The target is alkaline-shock protein.

Target sequence: MEVEEMKPEAASRLKISEDVIIAISKLAALDVKGVAKLGGEVGKMSKLRKNGPIKISMMGDVAAIDMKIVVKSGEKACNIAQEVQTVVKENVQNMTGVPVARVNVTVSGVVFE

Starting minibinder sequence: SEEEGLSPEEREALENAREFLAALEEGLEAGLKAYRAAPKYRKAAEVFSEERLRSLLLEVARKELPGDEEKAQIIVDIVTALIFSQ

Co-folded model of the target and the binder:
């Protein structure tokens, strides 16, 4: 085809999204006050890594993120979960350019003082 | 001896990548600020292979976050992916 521009396979540039999205989502959630750790160790199947505490689903070129968190006692879990939703969505979009349709956060546990 | 192996550009590129890494260790707000200086750290992709840069940064992250291997891996993954995918 034309001058080598064409290989829209863009294999190396476009493949970044799921692993990078997962990594950014993990770090963003851990930055939120009241989050003790990520929860859920579903799927030690490992090779996929998609079944850890964070799952990415692609809807065309838009991402949907599902994640589990463990919160600290003394905080309202729903407020923490909402803040995690906001921070994860904002950071993933800002750092990757991938639009995020939604972030579903499940509180899977509570850590007591 | 490290001076003979590294050009001024290589030293600058490595230092910038370490700054991005250190910013992410502080938190995502600091990391976003560092990311906005993307031209600054992208030079590392022109100077180092991904494997070499990842190895160097992982050693740094492990020293700065002893006992927190998961966070060290996450941060290095973000830095290298962004440097080499853009």
């Amino acid at each position: 085809m034309e001058v080598e521009e064409m290989k829209p396979e863009a294999a190396s540039r476009l493949k970044i999204s799921e692993d990078v999205i997962i990594a950014i989502s993990k770090l963003a959630a851990l930055d939120v006050k009241g989050v003790a750790k990520l929860g859920g160790e579903v799927g030690k199947m490992s090779k996929l890594r998609k079944n850890g505490p964070i799952k990415i689903s692609m809807m065309g070129d838009v991402a949907a993120i599902d994640m589990k968190i463990v919160v600290k006692s003394g905080e309202k879990a729903c407020n923490i979960a909402q803040e995690v939703q906001t921070v994860v969505k904002e950071n993933v979009q800002n750092m990757t350019g991938v639009p995020v349709a939604r972030v579903n956060v499940t509180v899977s546990g509570v850590v007591f003082e | 001896s490290e001076e003979e192996g590294l050009s001024p550009e290589e030293r600058e590129a490595l230092e910038n990548a370490r700054e991005f890494l250190a910013a992410l260790e502080e938190g995502l707000e600091a990391g976003l600020k560092a990311y906005r200086a993307a031209p600054k750290y992208r030079k590392a992709a022109e100077v180092f292979s991904e494997e070499r840069l990842r190895s160097l940064l992982l050693e740094v992250a492990r020293k700065e976050l002893p006992g927190d291997e998961e966070k060290a891996q996450i941060i290095v993954d973000i830095v290298t992916a962004l440097i080499f995918s853009q």

Nothing here is measured: all structures and effects on binding are computed predictions.

Problem: In the starting design, our first template, binder Gly27 grazes target Asp31, and binder Asp77 has no stable contact. If Gly27Ser/Asp77Glu were the only difference, would predicted binding remain the same?

Solution: Yes, about the same, so the template stays. Ser27 has no stable contact, and Glu77 just reaches target Ala23. The binder shifts and its Tyr35 leaves target Met95, apparently at little net cost.

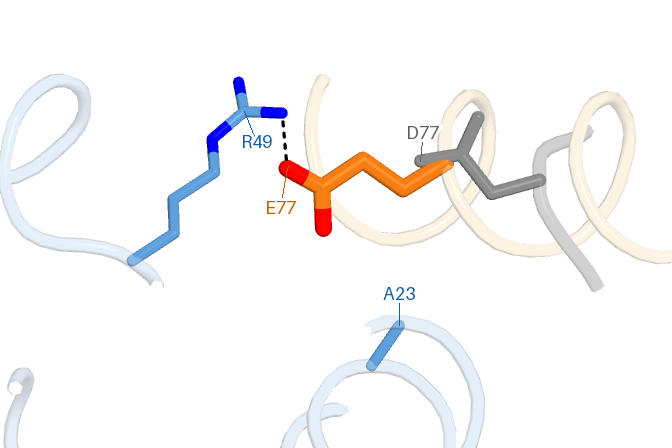
Asp77Glu with target Ala23 and Arg49, showing the old side chain in gray, the new in orange and target residues in blue. In every panel, a dashed line is a polar contact in that particular model; the discussion ignores those that don't recur across predictions.

Problem: Binder Leu28, in helix 2, rests against target Leu27, Ala28 and Asn91, while binder Asp77 lacks a partner. If we introduce Leu28Ala/Asp77Glu, should we expect improvement?

Solution: No, expect no meaningful change. In a shifted pose, the new alanine meets target Asn91 and Met95. Binder Glu70 and Lys71 gain target Leu30 and Leu27, respectively, perhaps offsetting the lost packing of binder Tyr35.

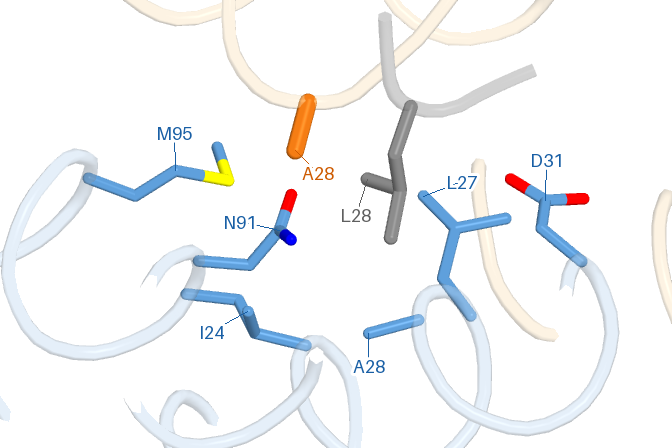
Leu28Ala with target Leu27, Ala28, Asn91 and Met95.

Problem: Binder Gly27 and Leu28 face the target patch of Leu27, Ala28, Asp31 and Asn91. Could Gly27His/Leu28Pro boost affinity?

Solution: No, predicted binding falls sharply. The mutant cannot be placed reliably, so contacts offer no explanation. Proline may disturb helix 2, or histidine may suit the adjoining loop poorly.

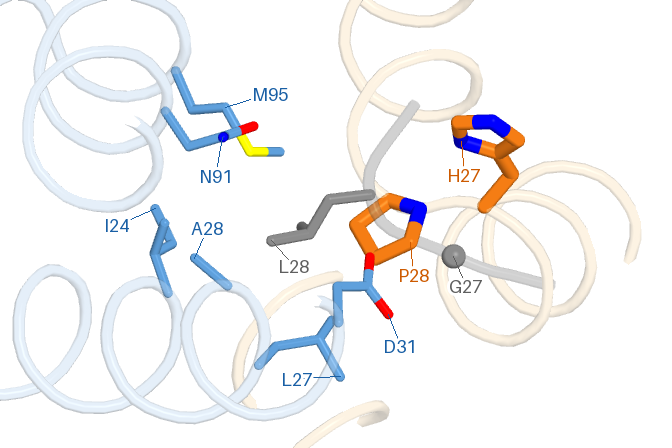
Gly27His/Leu28Pro overlaid on the template's pose, with target Leu27, Asp31 and Asn91.

Problem: Binder Gly27 brushes target Asp31, and binder Ile75, in helix 5, brushes target Leu27. Would you expect Gly27Tyr/Ile75Trp to loosen the hold?

Solution: Yes, the modelled hold loosens greatly, and no trustworthy pose emerges. Two large aromatic side chains may need more room than these sites offer.

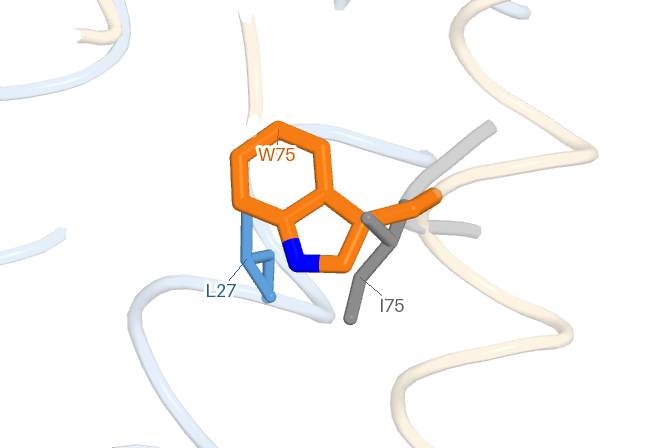
Ile75Trp with target Leu27.

Problem: Binder Leu28 contacts target Leu27, Ala28 and Asn91, and binder Ile74 lies against target Lys26. Does Leu28Pro/Ile74Lys make the binder bind better?

Solution: No, it is predicted to bind far worse, with its placement uncertain. Helix strain from proline and repulsion between the lysines are both plausible.

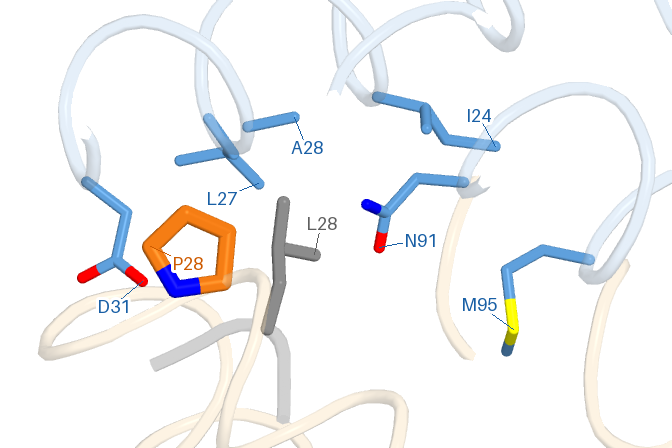
Leu28Pro with target Leu27, Ala28 and Asn91.

Problem: Binder Phe20, in helix 1, has no lasting target contact, whereas binder Ile78 nestles against target Ala23, Ile24 and Leu27. With Phe20Val/Ile78Val as the only difference, would binding remain the same?

Solution: No, predicted binding decreases, and the pose is unresolved. Shortening Ile78 may thin the hydrophobic interface, while losing Phe20 may weaken the binder's own fold.

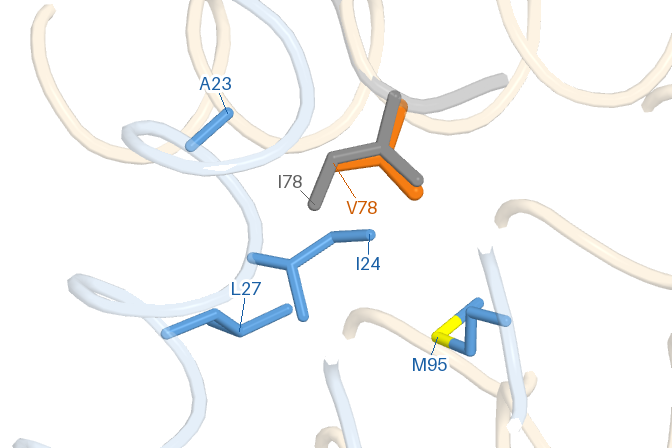
Ile78Val overlaid on the template's pose, with target Ala23, Ile24 and Leu27.

Problem: Binder Phe20 lacks a steady partner, while binder Leu28 meets target Leu27, Ala28 and Asn91. Should we expect Phe20His/Leu28Phe to improve the binder?

Solution: No, expect a steep decline. Without a dependable pose, crowding by the ring at position 28 and poorer internal packing at position 20 remain guesses.

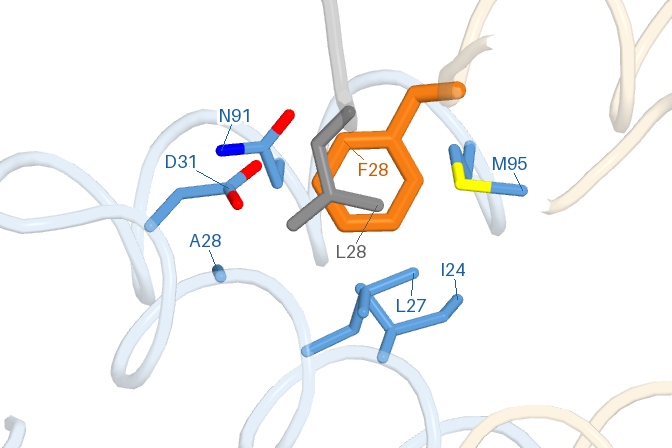
Leu28Phe with target Leu27, Ala28 and Asn91.

Problem: Binder Ser85, in helix 5, skims target Ile16, and binder Leu28 covers the patch around target Leu27. Could Leu28Phe/Ser85Asp boost affinity?

Solution: No, computed binding drops steeply, again without a reliable pose. Both mutants with Phe28 fare badly, suggesting excess bulk, although neither isolates that substitution.

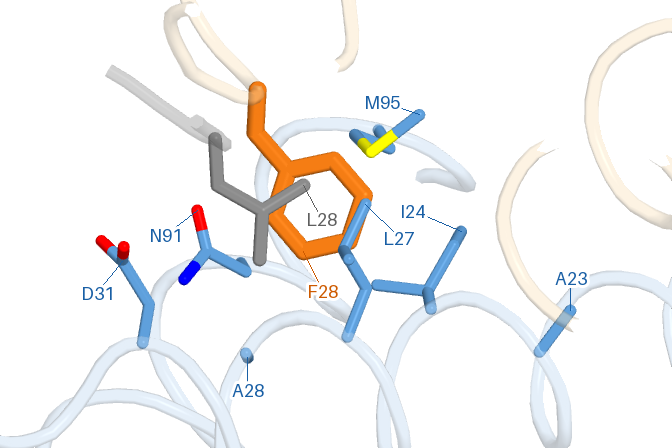
Leu28Phe with target Ala23, Ile24, Leu27 and Met95.

Problem: Binder Glu19, in helix 1, makes no stable contact, and binder Leu28 touches target Leu27, Ala28 and Asn91. Would you expect Glu19Asp/Leu28Pro to loosen the hold?

Solution: Yes, the predicted hold loosens. The binder shifts, setting Pro28 against target Asn91 and Met95. Its Lys71 gains target Leu27, but its Tyr35 loses target Met95. Proline, lacking a backbone NH, may suit this helix poorly.

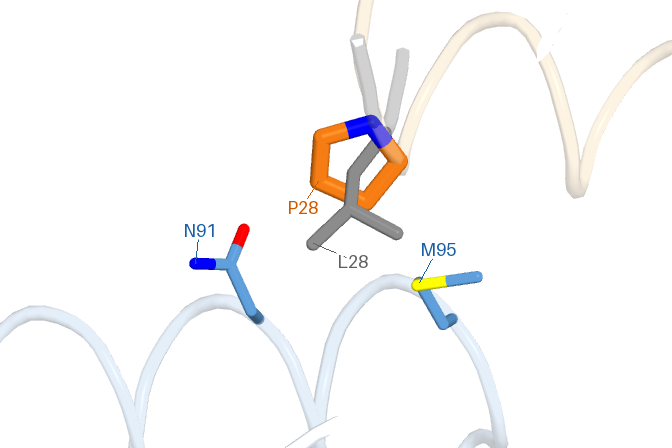
Leu28Pro with target Asn91 and Met95, the old binder overlaid on the new pose.

Problem: Binder Gly27 lightly touches target Asp31, and binder Ala81, in helix 5, grazes target Val20. Does Gly27Ser/Ala81Gly make the binder bind better?

Solution: Yes, predicted binding rises greatly, and this mutant becomes the template. Ser27 has no stable contact, and Gly81 still grazes target Val20. Binder Arg36 gains a hydrogen bond to the backbone of target Asn94, while binder Tyr35 leaves target Met95. Since Gly27Ser/Asp77Glu changes little, Gly81 is the likelier contributor, perhaps letting the helix settle closer, but it is not tested alone.

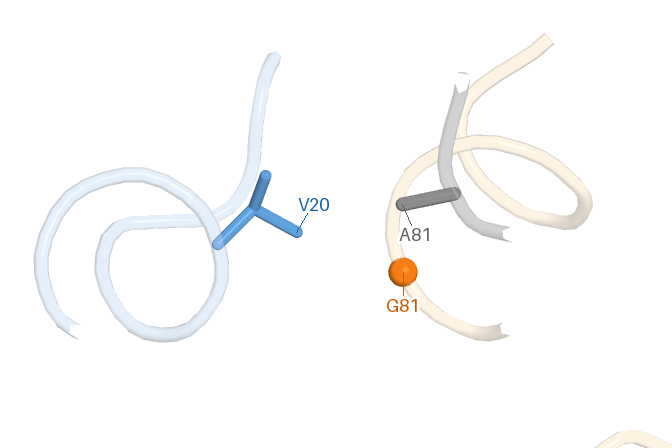
Ala81Gly with target Val20.

Problem: Binder Gly81 skims target Val20, and binder Ser85 skims target Lys15 and Ile16. If Gly81Phe/Ser85Tyr were the only difference from the new template, would binding remain the same?

Solution: No, predicted binding decreases sharply. Phe81 presses on target Ile16 and Val20, but Tyr85 finds no steady partner. The pose shifts, parting binder Leu32 from target Asn94 and binder Leu82 from target Val20. The added bulk may prop the surfaces apart.

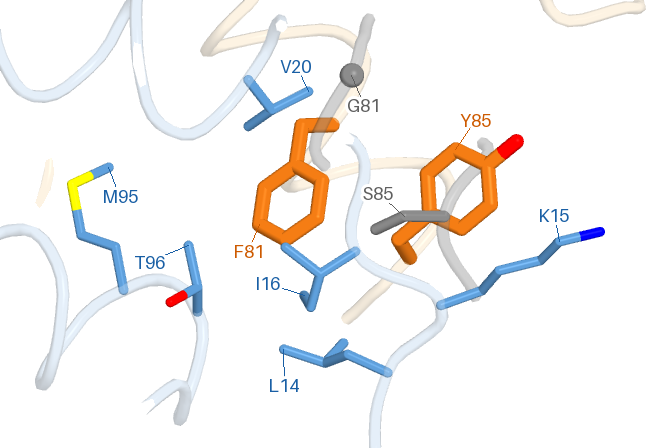
Gly81Phe/Ser85Tyr with target Lys15, Ile16 and Val20.

Problem: Binder Leu32, in helix 2, lies against target Asn94 and Met95, and binder Ile75 against target Leu27. If we introduce Leu32Ile/Ile75Met, should we expect improvement?

Solution: No, expect a decline. Met75 keeps target Leu27, but Ile32 retains only target Met95. Isoleucine branches close to the backbone and may fit less well, and methionine's flexibility could also carry a cost.

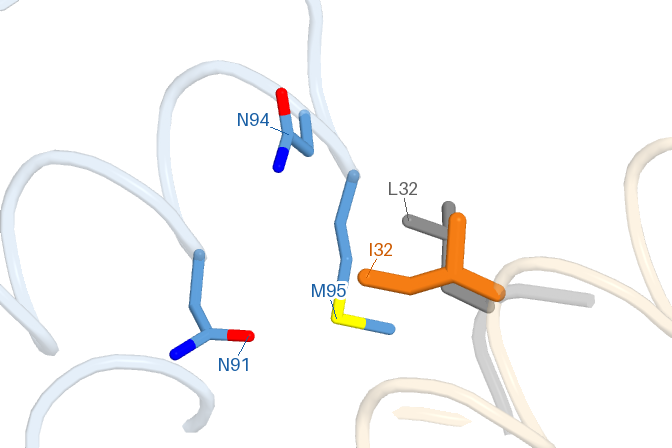
Leu32Ile with target Asn91, Asn94 and Met95.

Problem: Binder Leu28 contacts target Leu27, Ala28 and Asn91, while binder Leu32 contacts target Asn94 and Met95. Could Leu28Ala/Leu32Ala boost affinity?

Solution: Yes, a large boost is predicted, and this mutant becomes the template. Binder Ala28 keeps the leucine's partners and adds a backbone hydrogen bond to target Asp31, while binder Ala32 keeps target Met95. The backbone of binder Glu29 bonds to target Asn91, and binder Leu24 reaches target Leu27 and Met95, though binder Arg36 loses its hydrogen bond. Trimming successive turns probably lets helix 2 approach more closely. Leu28Ala/Asp77Glu brings no gain on the starting design, so context seems to matter.

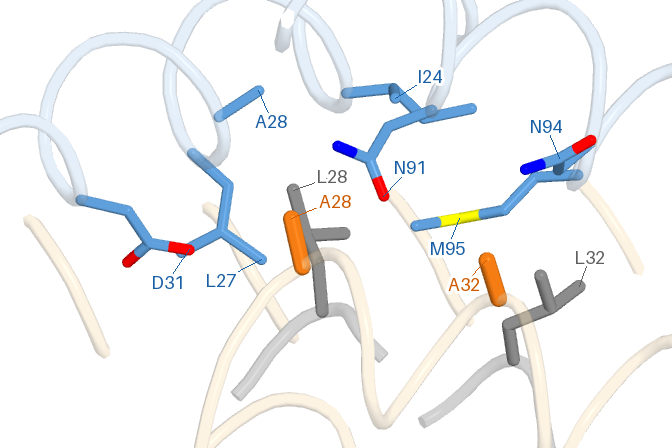
Leu28Ala/Leu32Ala with target Leu27, Asp31, Asn91 and Met95.

Problem: Binder Ile74 rests on target Lys26 and Leu27, and binder Gly81 brushes target Val20. Would you expect Ile74Phe/Gly81Ala to loosen the hold?

Solution: Yes, the modelled hold loosens greatly. Phe74 keeps only target Lys26, although Ala81 now presses on target Val20 and binder Phe20 gains target Met95. Lost packing at position 74 could be responsible, as could the restored methyl group acting as a spacer.

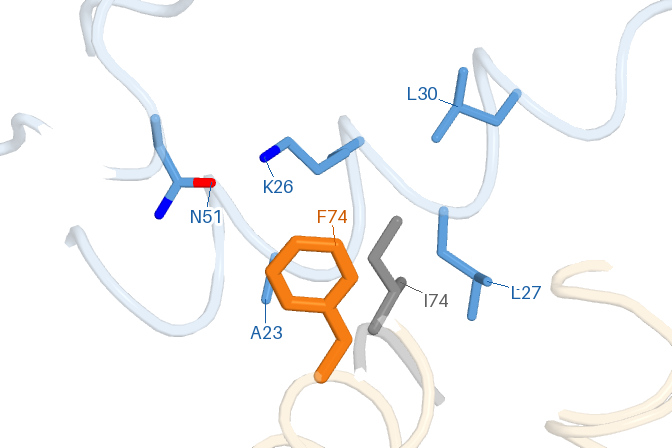
Ile74Phe with target Lys26, Leu27 and Leu30.

Problem: Binder Ala32 sits against target Met95, and binder Ser85 against target Ile16. Does Ala32Leu/Ser85Leu make the binder bind better?

Solution: No, predicted binding is far worse. Leu85 keeps target Ile16 and Leu32 adds target Asn94, but binder Leu24 loses target Met95, and binder Ala28 and Glu29 lose their packing and hydrogen bond, respectively, with target Asn91. This fits a larger residue 32 pushing helix 2 away.

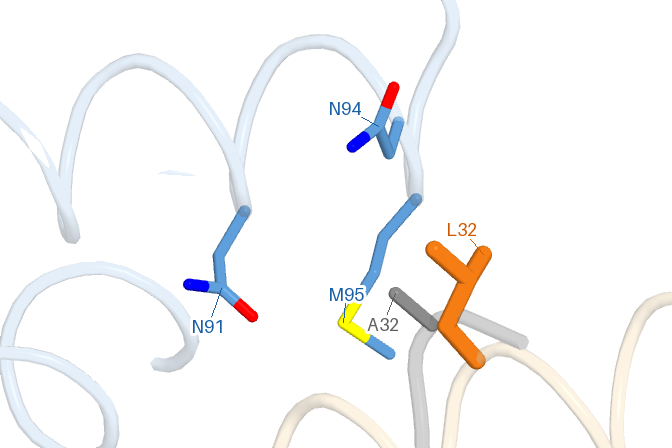
Ala32Leu with target Asn91, Asn94 and Met95.

Problem: Binder Ala32 and Arg36 touch target Met95 and Asn94, respectively. With Ala32Ile/Arg36Leu as the only difference, would binding remain the same?

Solution: No, computed binding decreases greatly. The binder moves, taking Ile32 to target Ile24 and leaving Leu36 just touching target Ile16. Binder Glu29 gains target Met95 as binder Leu24 loses it, and binder Ala28 loses its bond to target Asp31. The new hydrophobic pair seems incompatible with the close fit.

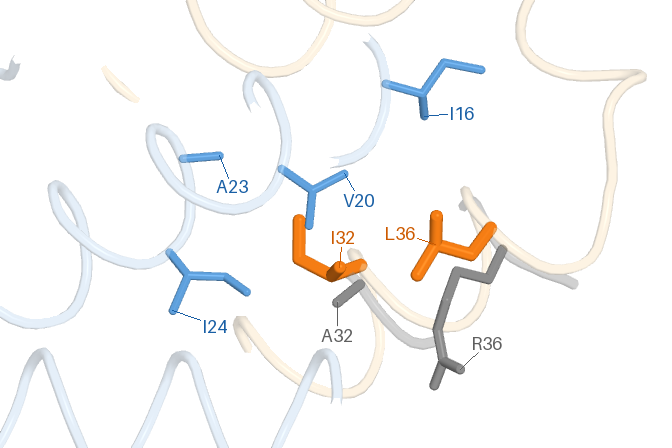
Ala32Ile/Arg36Leu with target Ile16 and Ile24, the old binder overlaid on the new pose.

Problem: Binder Ala28 touches target Leu27, Ala28 and Asn91, and its backbone bonds to target Asp31. Binder Leu82 contacts target Val20 and Met95. Should we expect Ala28Pro/Leu82Phe to improve the binder?

Solution: No, expect a decline. Phe82 adds target Ile24, and Pro28 meets target Leu27 and Met95, but the hydrogen bonds to target Asp31 and Asn91 disappear, along with binder Leu24's packing. Proline's missing NH plausibly explains the lost bond to the aspartate.

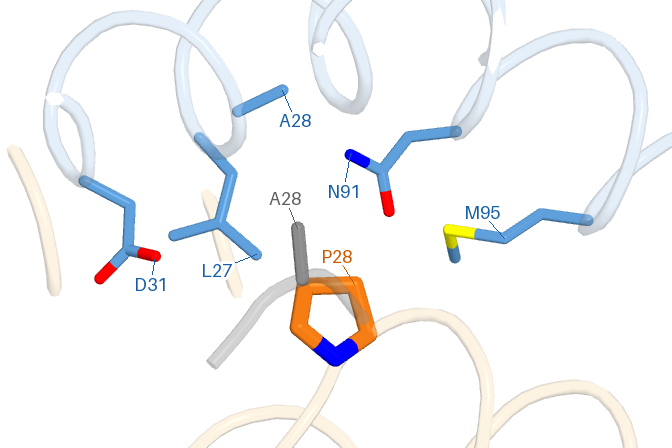
Ala28Pro with target Leu27, Asp31, Asn91 and Met95.

Problem: Binder Ala32 and Leu82 share target Met95, and the leucine also touches target Val20. Could Ala32Ile/Leu82Phe boost affinity?

Solution: No, a large reduction is predicted. Ile32 adds target Asn94, Phe82 adds target Ile16 and Ile24, and binder Arg36 regains its hydrogen bond. Yet binder Glu29 loses its bond to target Asn91, suggesting that extra side-chain contact cannot replace a close backbone fit.

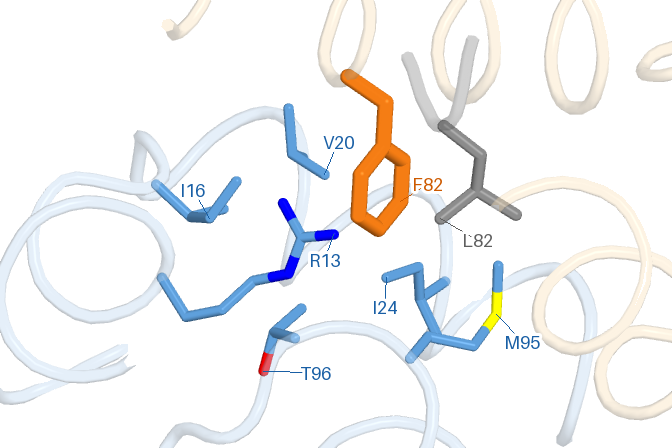
Leu82Phe with target Ile16, Val20, Ile24 and Met95.

The best design overall carries Gly27Ser/Leu28Ala/Leu32Ala/Ala81Gly. It is predicted to bind far better than the starting design, with a confidently modelled interface.

Final sequence: SEEEGLSPEEREALENAREFLAALEESAEAGAKAYRAAPKYRKAAEVFSEERLRSLLLEVARKELPGDEEKAQIIVDIVTGLIFSQ

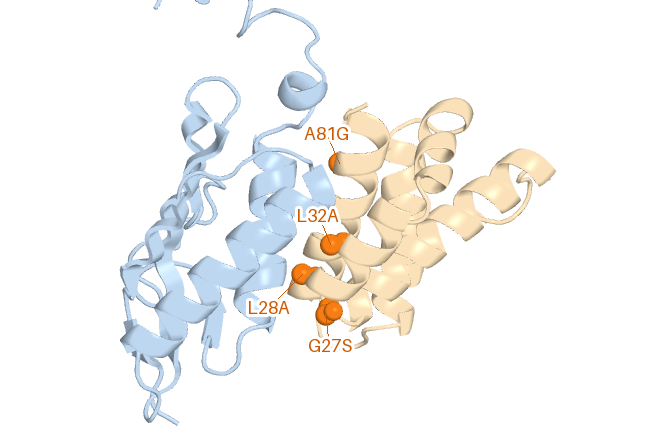
The final complex, with the target pale blue, the binder pale orange and side chains that differ from the start as orange spheres.

Against this target, the predictions favor hydrophobic packing combined with small residues where the helices seem to approach closely. Binder Leu24, Ile74, Ile75, Ile78 and Leu82 supply aliphatic side chains that together cover target Val20, Ala23, Ile24, Lys26, Leu27 and Met95. Binder Arg36, Lys71 and Ser85 add contacts with target Asn94, Leu27 and Ile16, respectively. Glycine is favored at binder position 81 and alanine at 28 and 32, with the binder backbone at 28 and 29 hydrogen-bonding to target Asp31 and Asn91.

The predictions disfavor binders with proline or phenylalanine at 28, larger residues at 32 or 81, or aromatic replacements along helix 5. Because the substitutions all come in pairs, each preference at a single position remains an inference.